Minibinder replacements against citrate lyase acyl carrier protein

The target is citrate lyase acyl carrier protein from Clostridia.

Target sequence: MISSKAGTEEKNDCIIEMEPLNKGEGIKIEIESPIRKQFGRHIRNTVMEVLKERGIEDVKVRVIDKKALEFTIRARMETAIERSGGEKSETSANTFVCAGK

Starting binder sequence: SKKEFELRLEKLKAMIEAMEKQIEAQLKKLEEKNGDSPENKVLKFDAKKAIKSLKKAAKKIKSSEALNDQAKTAKKVTRHILRAIEDRLQ

Computed backbone of the complex, before any changes:
Amino acid sequence: MISSKAGTEEKNDCIIEMEPLNKGEGIKIEIESPIRKQFGRHIRNTVMEVLKERGIEDVKVRVIDKKALEFTIRARMETAIERSGGEKSETSANTFVCAGK
Amino acid sequence: SKKEFELRLEKLKAMIEAMEKQIEAQLKKLEEKNGDSPENKVLKFDAKKAIKSLKKAAKKIKSSEALNDQAKTAKKVTRHILRAIEDRLQ
Repeated sequence: MISSKAGTEEKNDCIIEMEPLNKGEGIKIEIESPIRKQFGRHIRNTVMEVLKERGIEDVKVRVIDKKALEFTIRARMETAIERSGGEKSETSANTFVCAGK
Repeated sequence: SKKEFELRLEKLKAMIEAMEKQIEAQLKKLEEKNGDSPENKVLKFDAKKAIKSLKKAAKKIKSSEALNDQAKTAKKVTRHILRAIEDRLQ
């Protein structure tokens, strides 16, 4: 797994930066958002859900949010994971449609 | 080549328009089945805003790398929107 980045600073978009951590360090999430007080937990939960769905452990994720919608956060997370060499398939993201999100 | 880039960009814009129409059709089915509940109104608003953002981003594409990135993003965003609608239609 290598460091990766996805997204833009445009309105209603976000930048996802991923950096691998040493085994056992767990998941660390940093959020910069103009709506952090209102939606920071939701952004964090969305990022955590994507990481868990893909089986990613031991990563630092930085979210630079410009009021991105949940759909957009998920898309940028998936692209960042793909660019990092974590879980290896864009099409496999579709096969994760099983209930239990 | 530059001609290939511009053809691919036009195909991306057309794909986003087609995805928009597909989403609109599914949102209409949801409204007909479940009415316009507060949760469905939020989903509808968010889906339309997401498509607007995809269209805006496509206008700024200047490179093949950005085009590839935006094509991936449009497909992923659309997939998540359609799944959210389908979950509520069940």

All structures and binding outcomes described here are computed predictions, not laboratory measurements.

Trial 1. In the K76Y, I81M variant, the binder's predicted hold on the target is weaker than that of the starting design, the first reference. Binder K76 lies against target A75 and E78, hydrogen-bonds to T79 and forms a salt bridge with E82, while binder I81 rests on target F71. The variant has no reliable placement. Tyrosine cannot supply lysine's charge, but either replacement could be responsible.

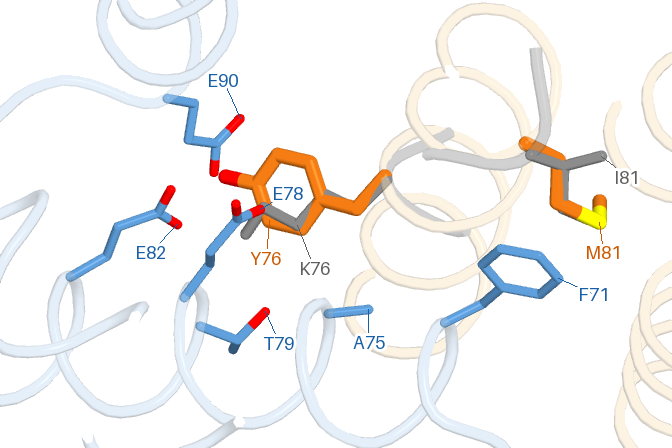
K76Y and I81M overlaid on the reference pose near target F71, A75, E78, T79 and E82, with old side chains gray, new ones orange and target residues blue. The close-ups each come from a single predicted structure, whose polar contacts are dashed; a bond that most other predictions lack is treated as absent in the text.

Trial 2. Probably, R79L with R83T leaves the binder binding less tightly. In the reference, binder R79 only grazes target E78 and binder R83 has no lasting partner, yet the variant cannot be placed with confidence. Such sparse contacts do not explain the loss, though removing positive charge near an acidic target residue may contribute.

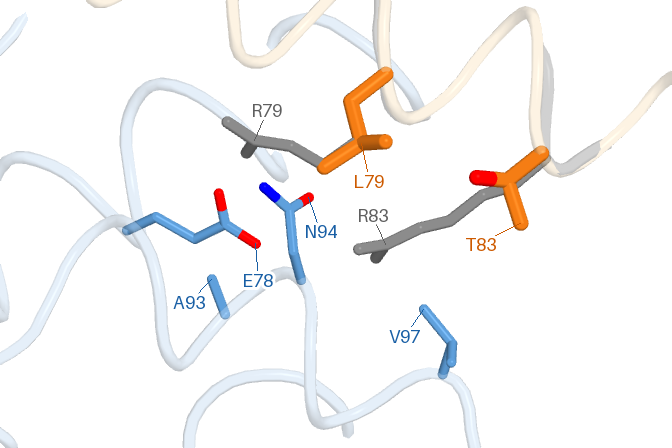
R79L and R83T overlaid on the reference pose, with target E78, A93, N94 and V97.

Trial 3. The K76G variant is predicted to associate with the target less readily than the reference. Glycine has no side chain to reach target A75, E78, T79 or E82, and no dependable pose emerges. This replacement isolates position 76 and suggests that the lysine matters, although glycine's tendency to loosen a helix could also count.

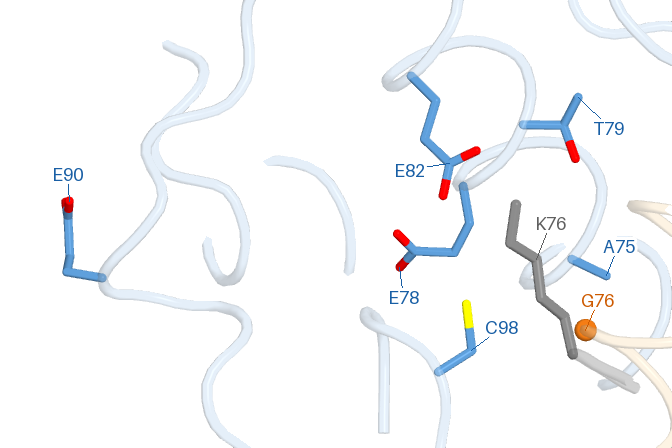
K76G with target A75, E78, T79 and E82.

Trial 4. Taken together, D69W and R83F are a predicted setback. Binder D69 forms salt bridges with target R76 and R83, whereas the binder's own R83 has no steady contact. With both made aromatic, the binding arrangement is uncertain. Losing the acid that faces the target's arginines is a plausible cause, but the pair cannot be separated.

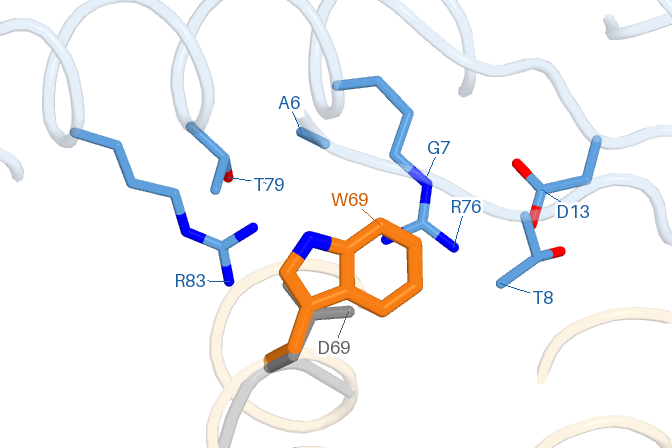
D69W overlaid on the reference pose, with target D13, R76, T79 and R83.

Trial 5. With K72E, the binder's predicted hold on the target is much stronger, and this variant becomes the reference. The old lysine merely brushes target E82, and the new glutamate sits near that same acid, a pairing that would normally repel. These contacts do not account for the gain. One possibility is that negative charge better suits the neighborhood of target R83.

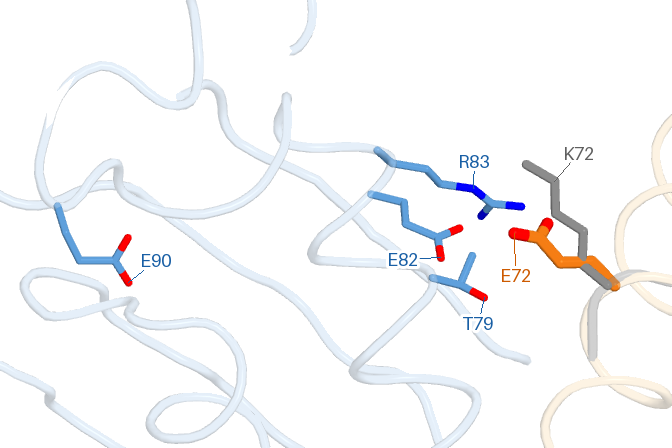
K72E with target T79, E82 and R83.

Trial 6. T73L probably leaves the binder binding far more tightly, and it joins K72E in the reference. Threonine both hydrogen-bonds to target R76 and lies against it; leucine keeps only the packing. Binder E72 also settles against target T79, while binder D69 loses its salt bridge to target R83. An arginine has a long hydrocarbon stem, and covering it with leucine, which also favors a helix, appears to be worth more than the lost polar contacts.

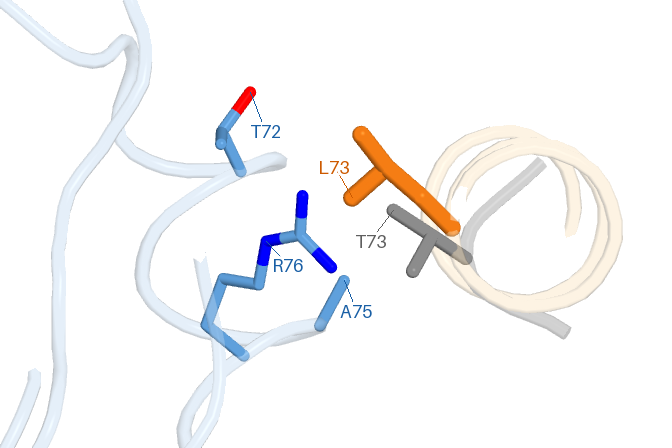
T73L with target T72, A75 and R76.

Trial 7. The I81W variant is expected to associate far less readily than the reference. Isoleucine, on the binder's third helix, gives target F71 a compact nonpolar surface to rest on. With tryptophan, no credible pose is found. Both residues are hydrophobic, so the likely difficulty is the size and shape of the rigid double ring.

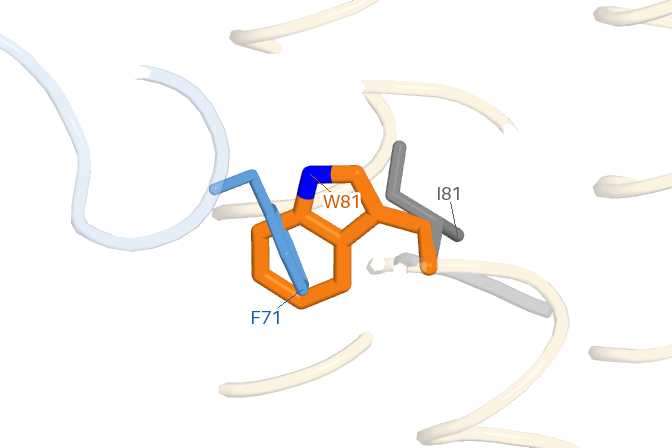
I81W overlaid on the reference pose beside target F71.

Trial 8. T78V amounts to a predicted setback. Binder T78 makes no persistent contact with the target, whereas the similarly sized but nonpolar valine packs against target F71, and the pose shifts. The new contact may come at the cost of a better fit across the rest of the interface.

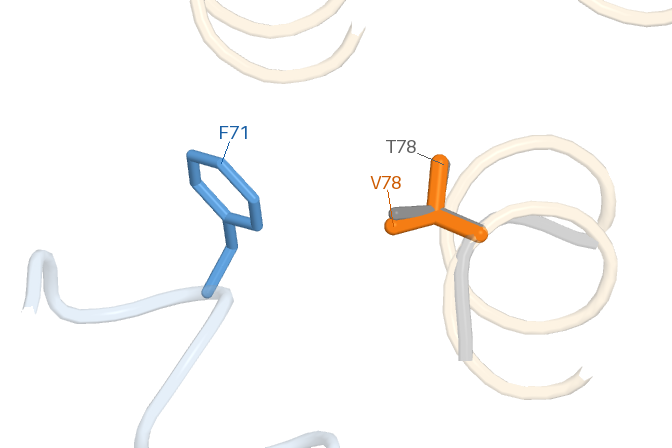
T78V beside target F71, with the old binder overlaid on the new pose.

Trial 9. In the V77R variant, the computed hold on the target is weaker. Valine lies against target F71; arginine keeps that contact and also packs against and hydrogen-bonds to target T72. Elsewhere, binder E72 gains a hydrogen bond to target T79, and binder A84 meets F71. The added contacts do not explain the decline, but placing a long, charged side chain beside an aromatic ring may cost more in lost hydration than it returns.

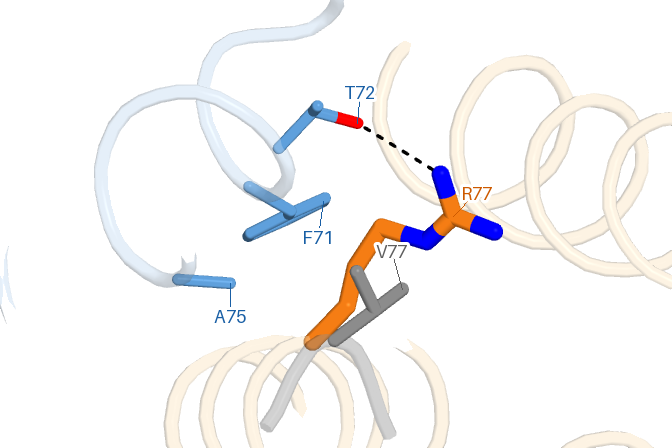
V77R with target F71, T72 and A75, the old binder overlaid on the new pose.

Trial 10. Probably, K76P leaves the binder binding far less tightly. The lysine's contacts with target A75, E78, T79 and E82 give way to a complex with no trustworthy geometry. Like tyrosine and glycine before it, proline lacks the long, positively charged side chain. It also lacks a backbone amide hydrogen and may distort the third helix.

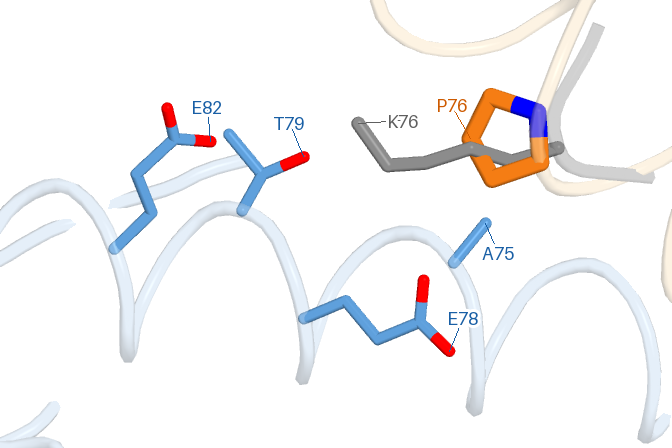
K76P with target A75, E78, T79 and E82.

Trial 11. The variant carrying E72R and R83Y is predicted to associate much less readily. In the reference, binder E72 touches target T79 and forms a salt bridge with target R83. Arginine still touches T79 but sets positive charge beside that target arginine, and binder K76 trades its hydrogen bond to T79 for simple packing. Binder position 83 loses only a glancing contact with target E53. Charge reversal at 72 is the likelier cause, in keeping with trial 5, though it is not isolated here.

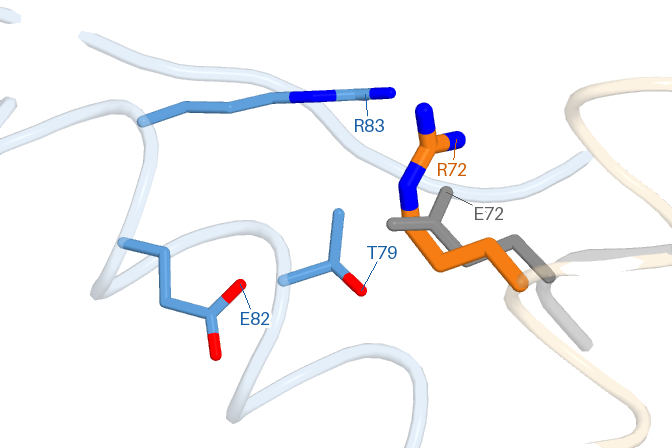
E72R with target T79, E82 and R83.

Trial 12. L43W is a neutral change in the predictions and is not retained. Leucine, on the binder's second helix, packs against target F71, which tryptophan only skims. Meanwhile binder D46 comes to rest on target L69, and binder A47 on F71. These gains may offset the looser contact, so this position seems more forgiving of bulk than 81.

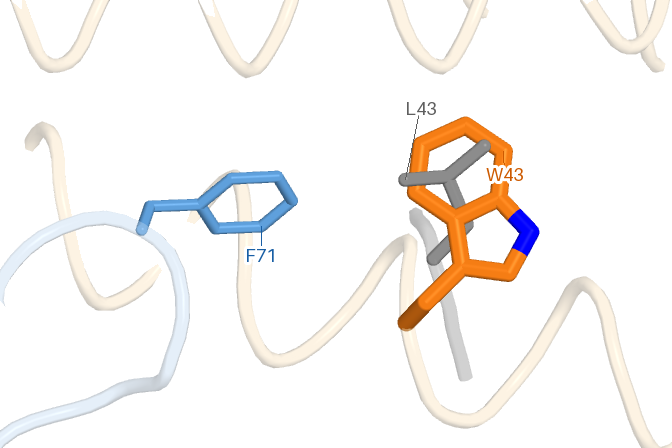
L43W beside target F71.

Trial 13. With S53N and A84R, the binder's predicted hold is stronger, and both pass into the reference. Binder S53 scarcely reaches target N12, while asparagine packs against it. Binder A84 is at the fringe of target F71, while arginine lies against the ring and forms a salt bridge with target E70, despite the like charge of target R74 nearby. Both longer side chains seem to close gaps, and neither can be credited alone.

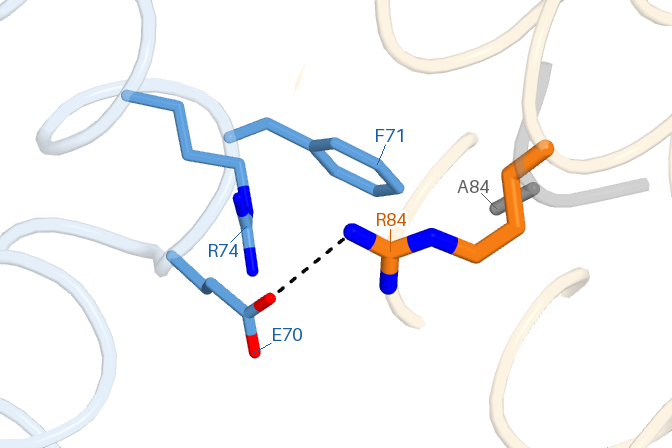
A84R with target E70, F71 and R74.

Trial 14. E72D probably leaves the binder binding about as tightly, and the reference keeps its glutamate. The shorter aspartate hydrogen-bonds to target T79 instead of packing on it, stays near target E82 and gives up the salt bridge with target R83. Set beside the results for lysine and arginine, this suggests that the sign of the charge matters more than one particular bridge.

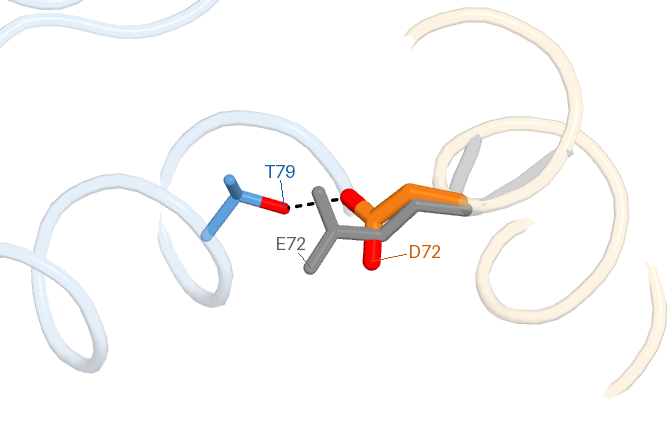
E72D beside target T79, with the old binder overlaid on the new pose.

Trial 15. The I81Y variant is computed to associate far less readily than the reference. Where isoleucine fits against target F71, tyrosine leaves the binder without a well-defined position. Tryptophan did the same, and the methionine variant also fared worse, though alongside another replacement. The site appears to prefer a compact, branched aliphatic side chain.

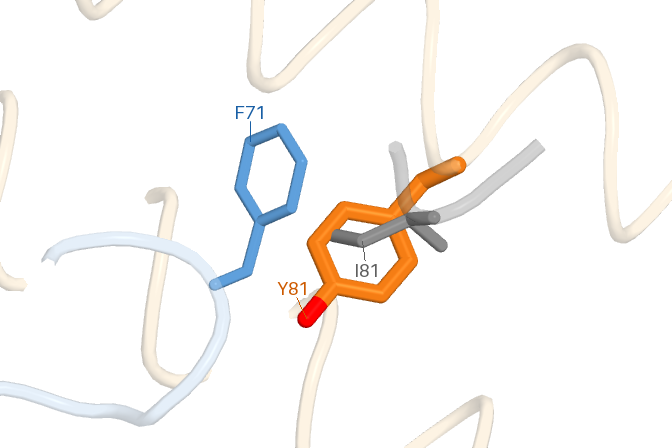
I81Y beside target F71.

Trial 16. H80T proves a large predicted setback. Binder H80 lies against target F71 and R74 and hydrogen-bonds to target E78. Threonine retains only the contact with F71. It is presumably too short to span the site as the histidine ring does, with a flat face for packing and a nitrogen for hydrogen bonding.

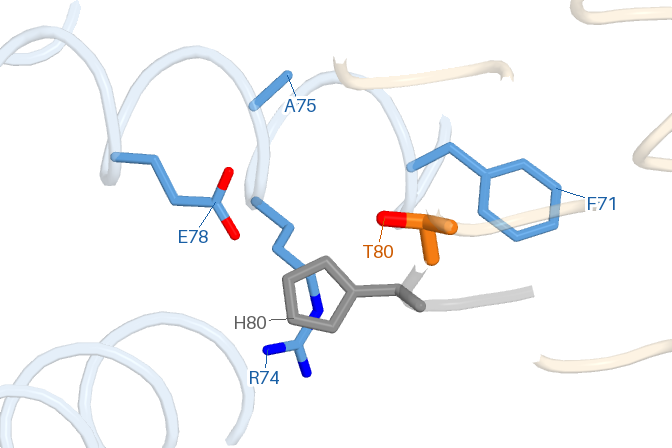
H80T with target F71, R74, A75 and E78.

Trial 17. In the V77P variant, the modelled hold on the target is much weaker. Valine's packing on target F71 is replaced by an unresolved binding mode. Proline is also small and nonpolar, so the likely fault is disruption of the helix that presents binder K76, H80 and I81.

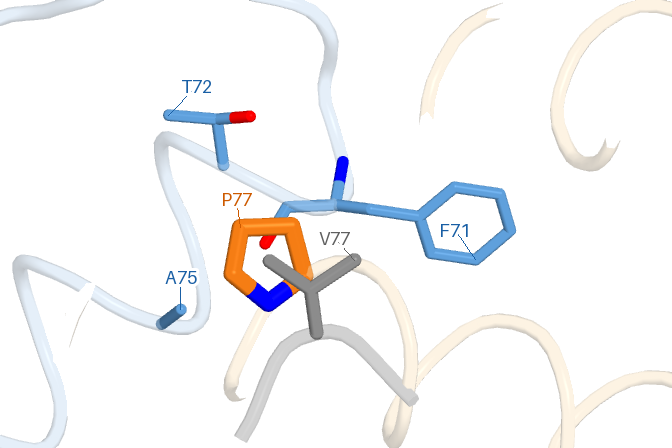
V77P overlaid on the reference pose, with target F71, T72 and A75.

Trial 18. Probably, K49L with A50V leaves the binder binding less tightly. Leucine packs on target L69 as lysine does, and valine presses against target F71, where alanine only grazes both. Binder D46 gains packing on L69, binder N53 a hydrogen bond to target N12, and binder K60 a salt bridge with target E10. However, binder E72 loses its contacts with target T79 and R83. The second helix may be gaining contact at the expense of the third.

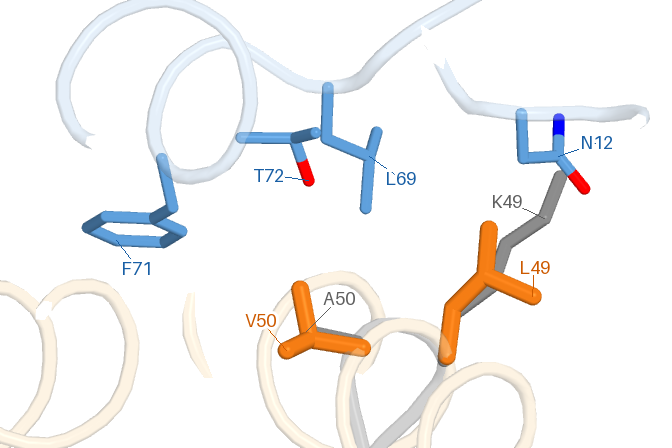
K49L and A50V with target N12, L69, F71 and T72, the old binder overlaid on the new pose.

Trial 19. The variant with V77F and R84V is predicted to associate far less readily. In the reference, binder V77 and R84 both touch target F71, and R84 pairs with target E70. The variant yields no convincing pose. Phenylalanine may crowd F71, and valine at 84 cannot form the salt bridge; either could underlie the result.

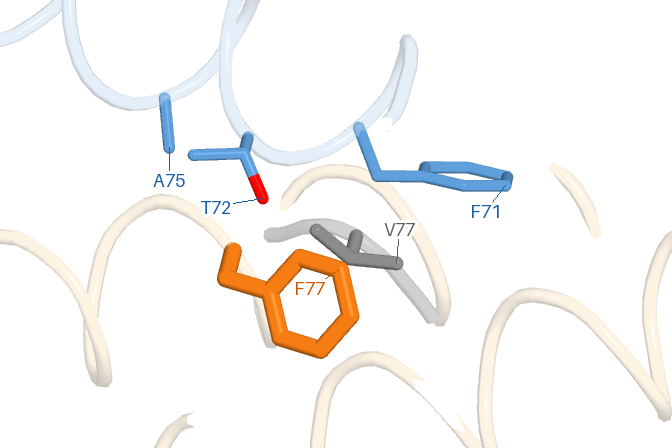
V77F with target F71, T72 and A75.

The best design overall is the reference from trial 13, carrying S53N, K72E, T73L and A84R. Its interface is modelled with confidence, and its predicted binding is far better than that of the starting design.

Final binder sequence: SKKEFELRLEKLKAMIEAMEKQIEAQLKKLEEKNGDSPENKVLKFDAKKAIKNLKKAAKKIKSSEALNDQAELAKKVTRHILRRIEDRLQ

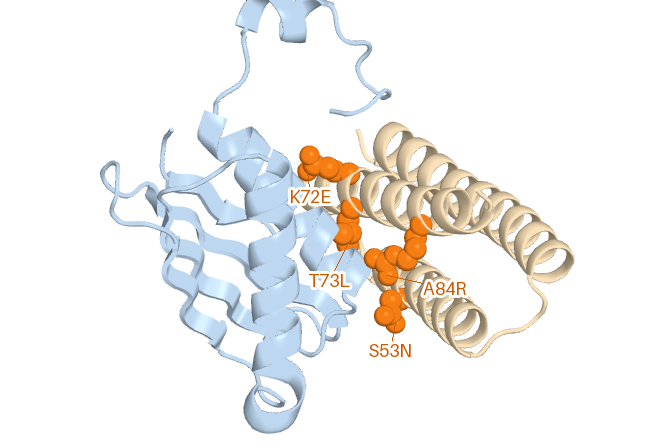
The whole final complex, with the target pale blue, the binder pale orange and the side chains that differ from the start as orange spheres.

The predictions favor a binder whose third helix carries most of the interface, with compact nonpolar side chains around target F71. Valine at binder position 77 and isoleucine at 81 suit that ring, supported by L43 from the second helix. Histidine at 80 links F71 to target R74 and E78, and leucine at 73 covers target R76.

Around this core, the predictions favor matched charges: lysine at binder position 76 for target T79 and E82, and an acid at 72 near target R83. Binder D69 pairs with target R76, and binder R79 with target E78. Arginine at 84, facing target E70, and asparagine at 53, facing target N12, are favored as a pair.

The predictions disfavor large aromatics at binder position 81, arginine at 77, a short side chain at 80, positive charge at 72, loss of the lysine at 76 and proline within the third helix. Extra contacts with target F71 are no guarantee of better predicted binding, especially when they shift the pose or loosen the third helix's existing contacts.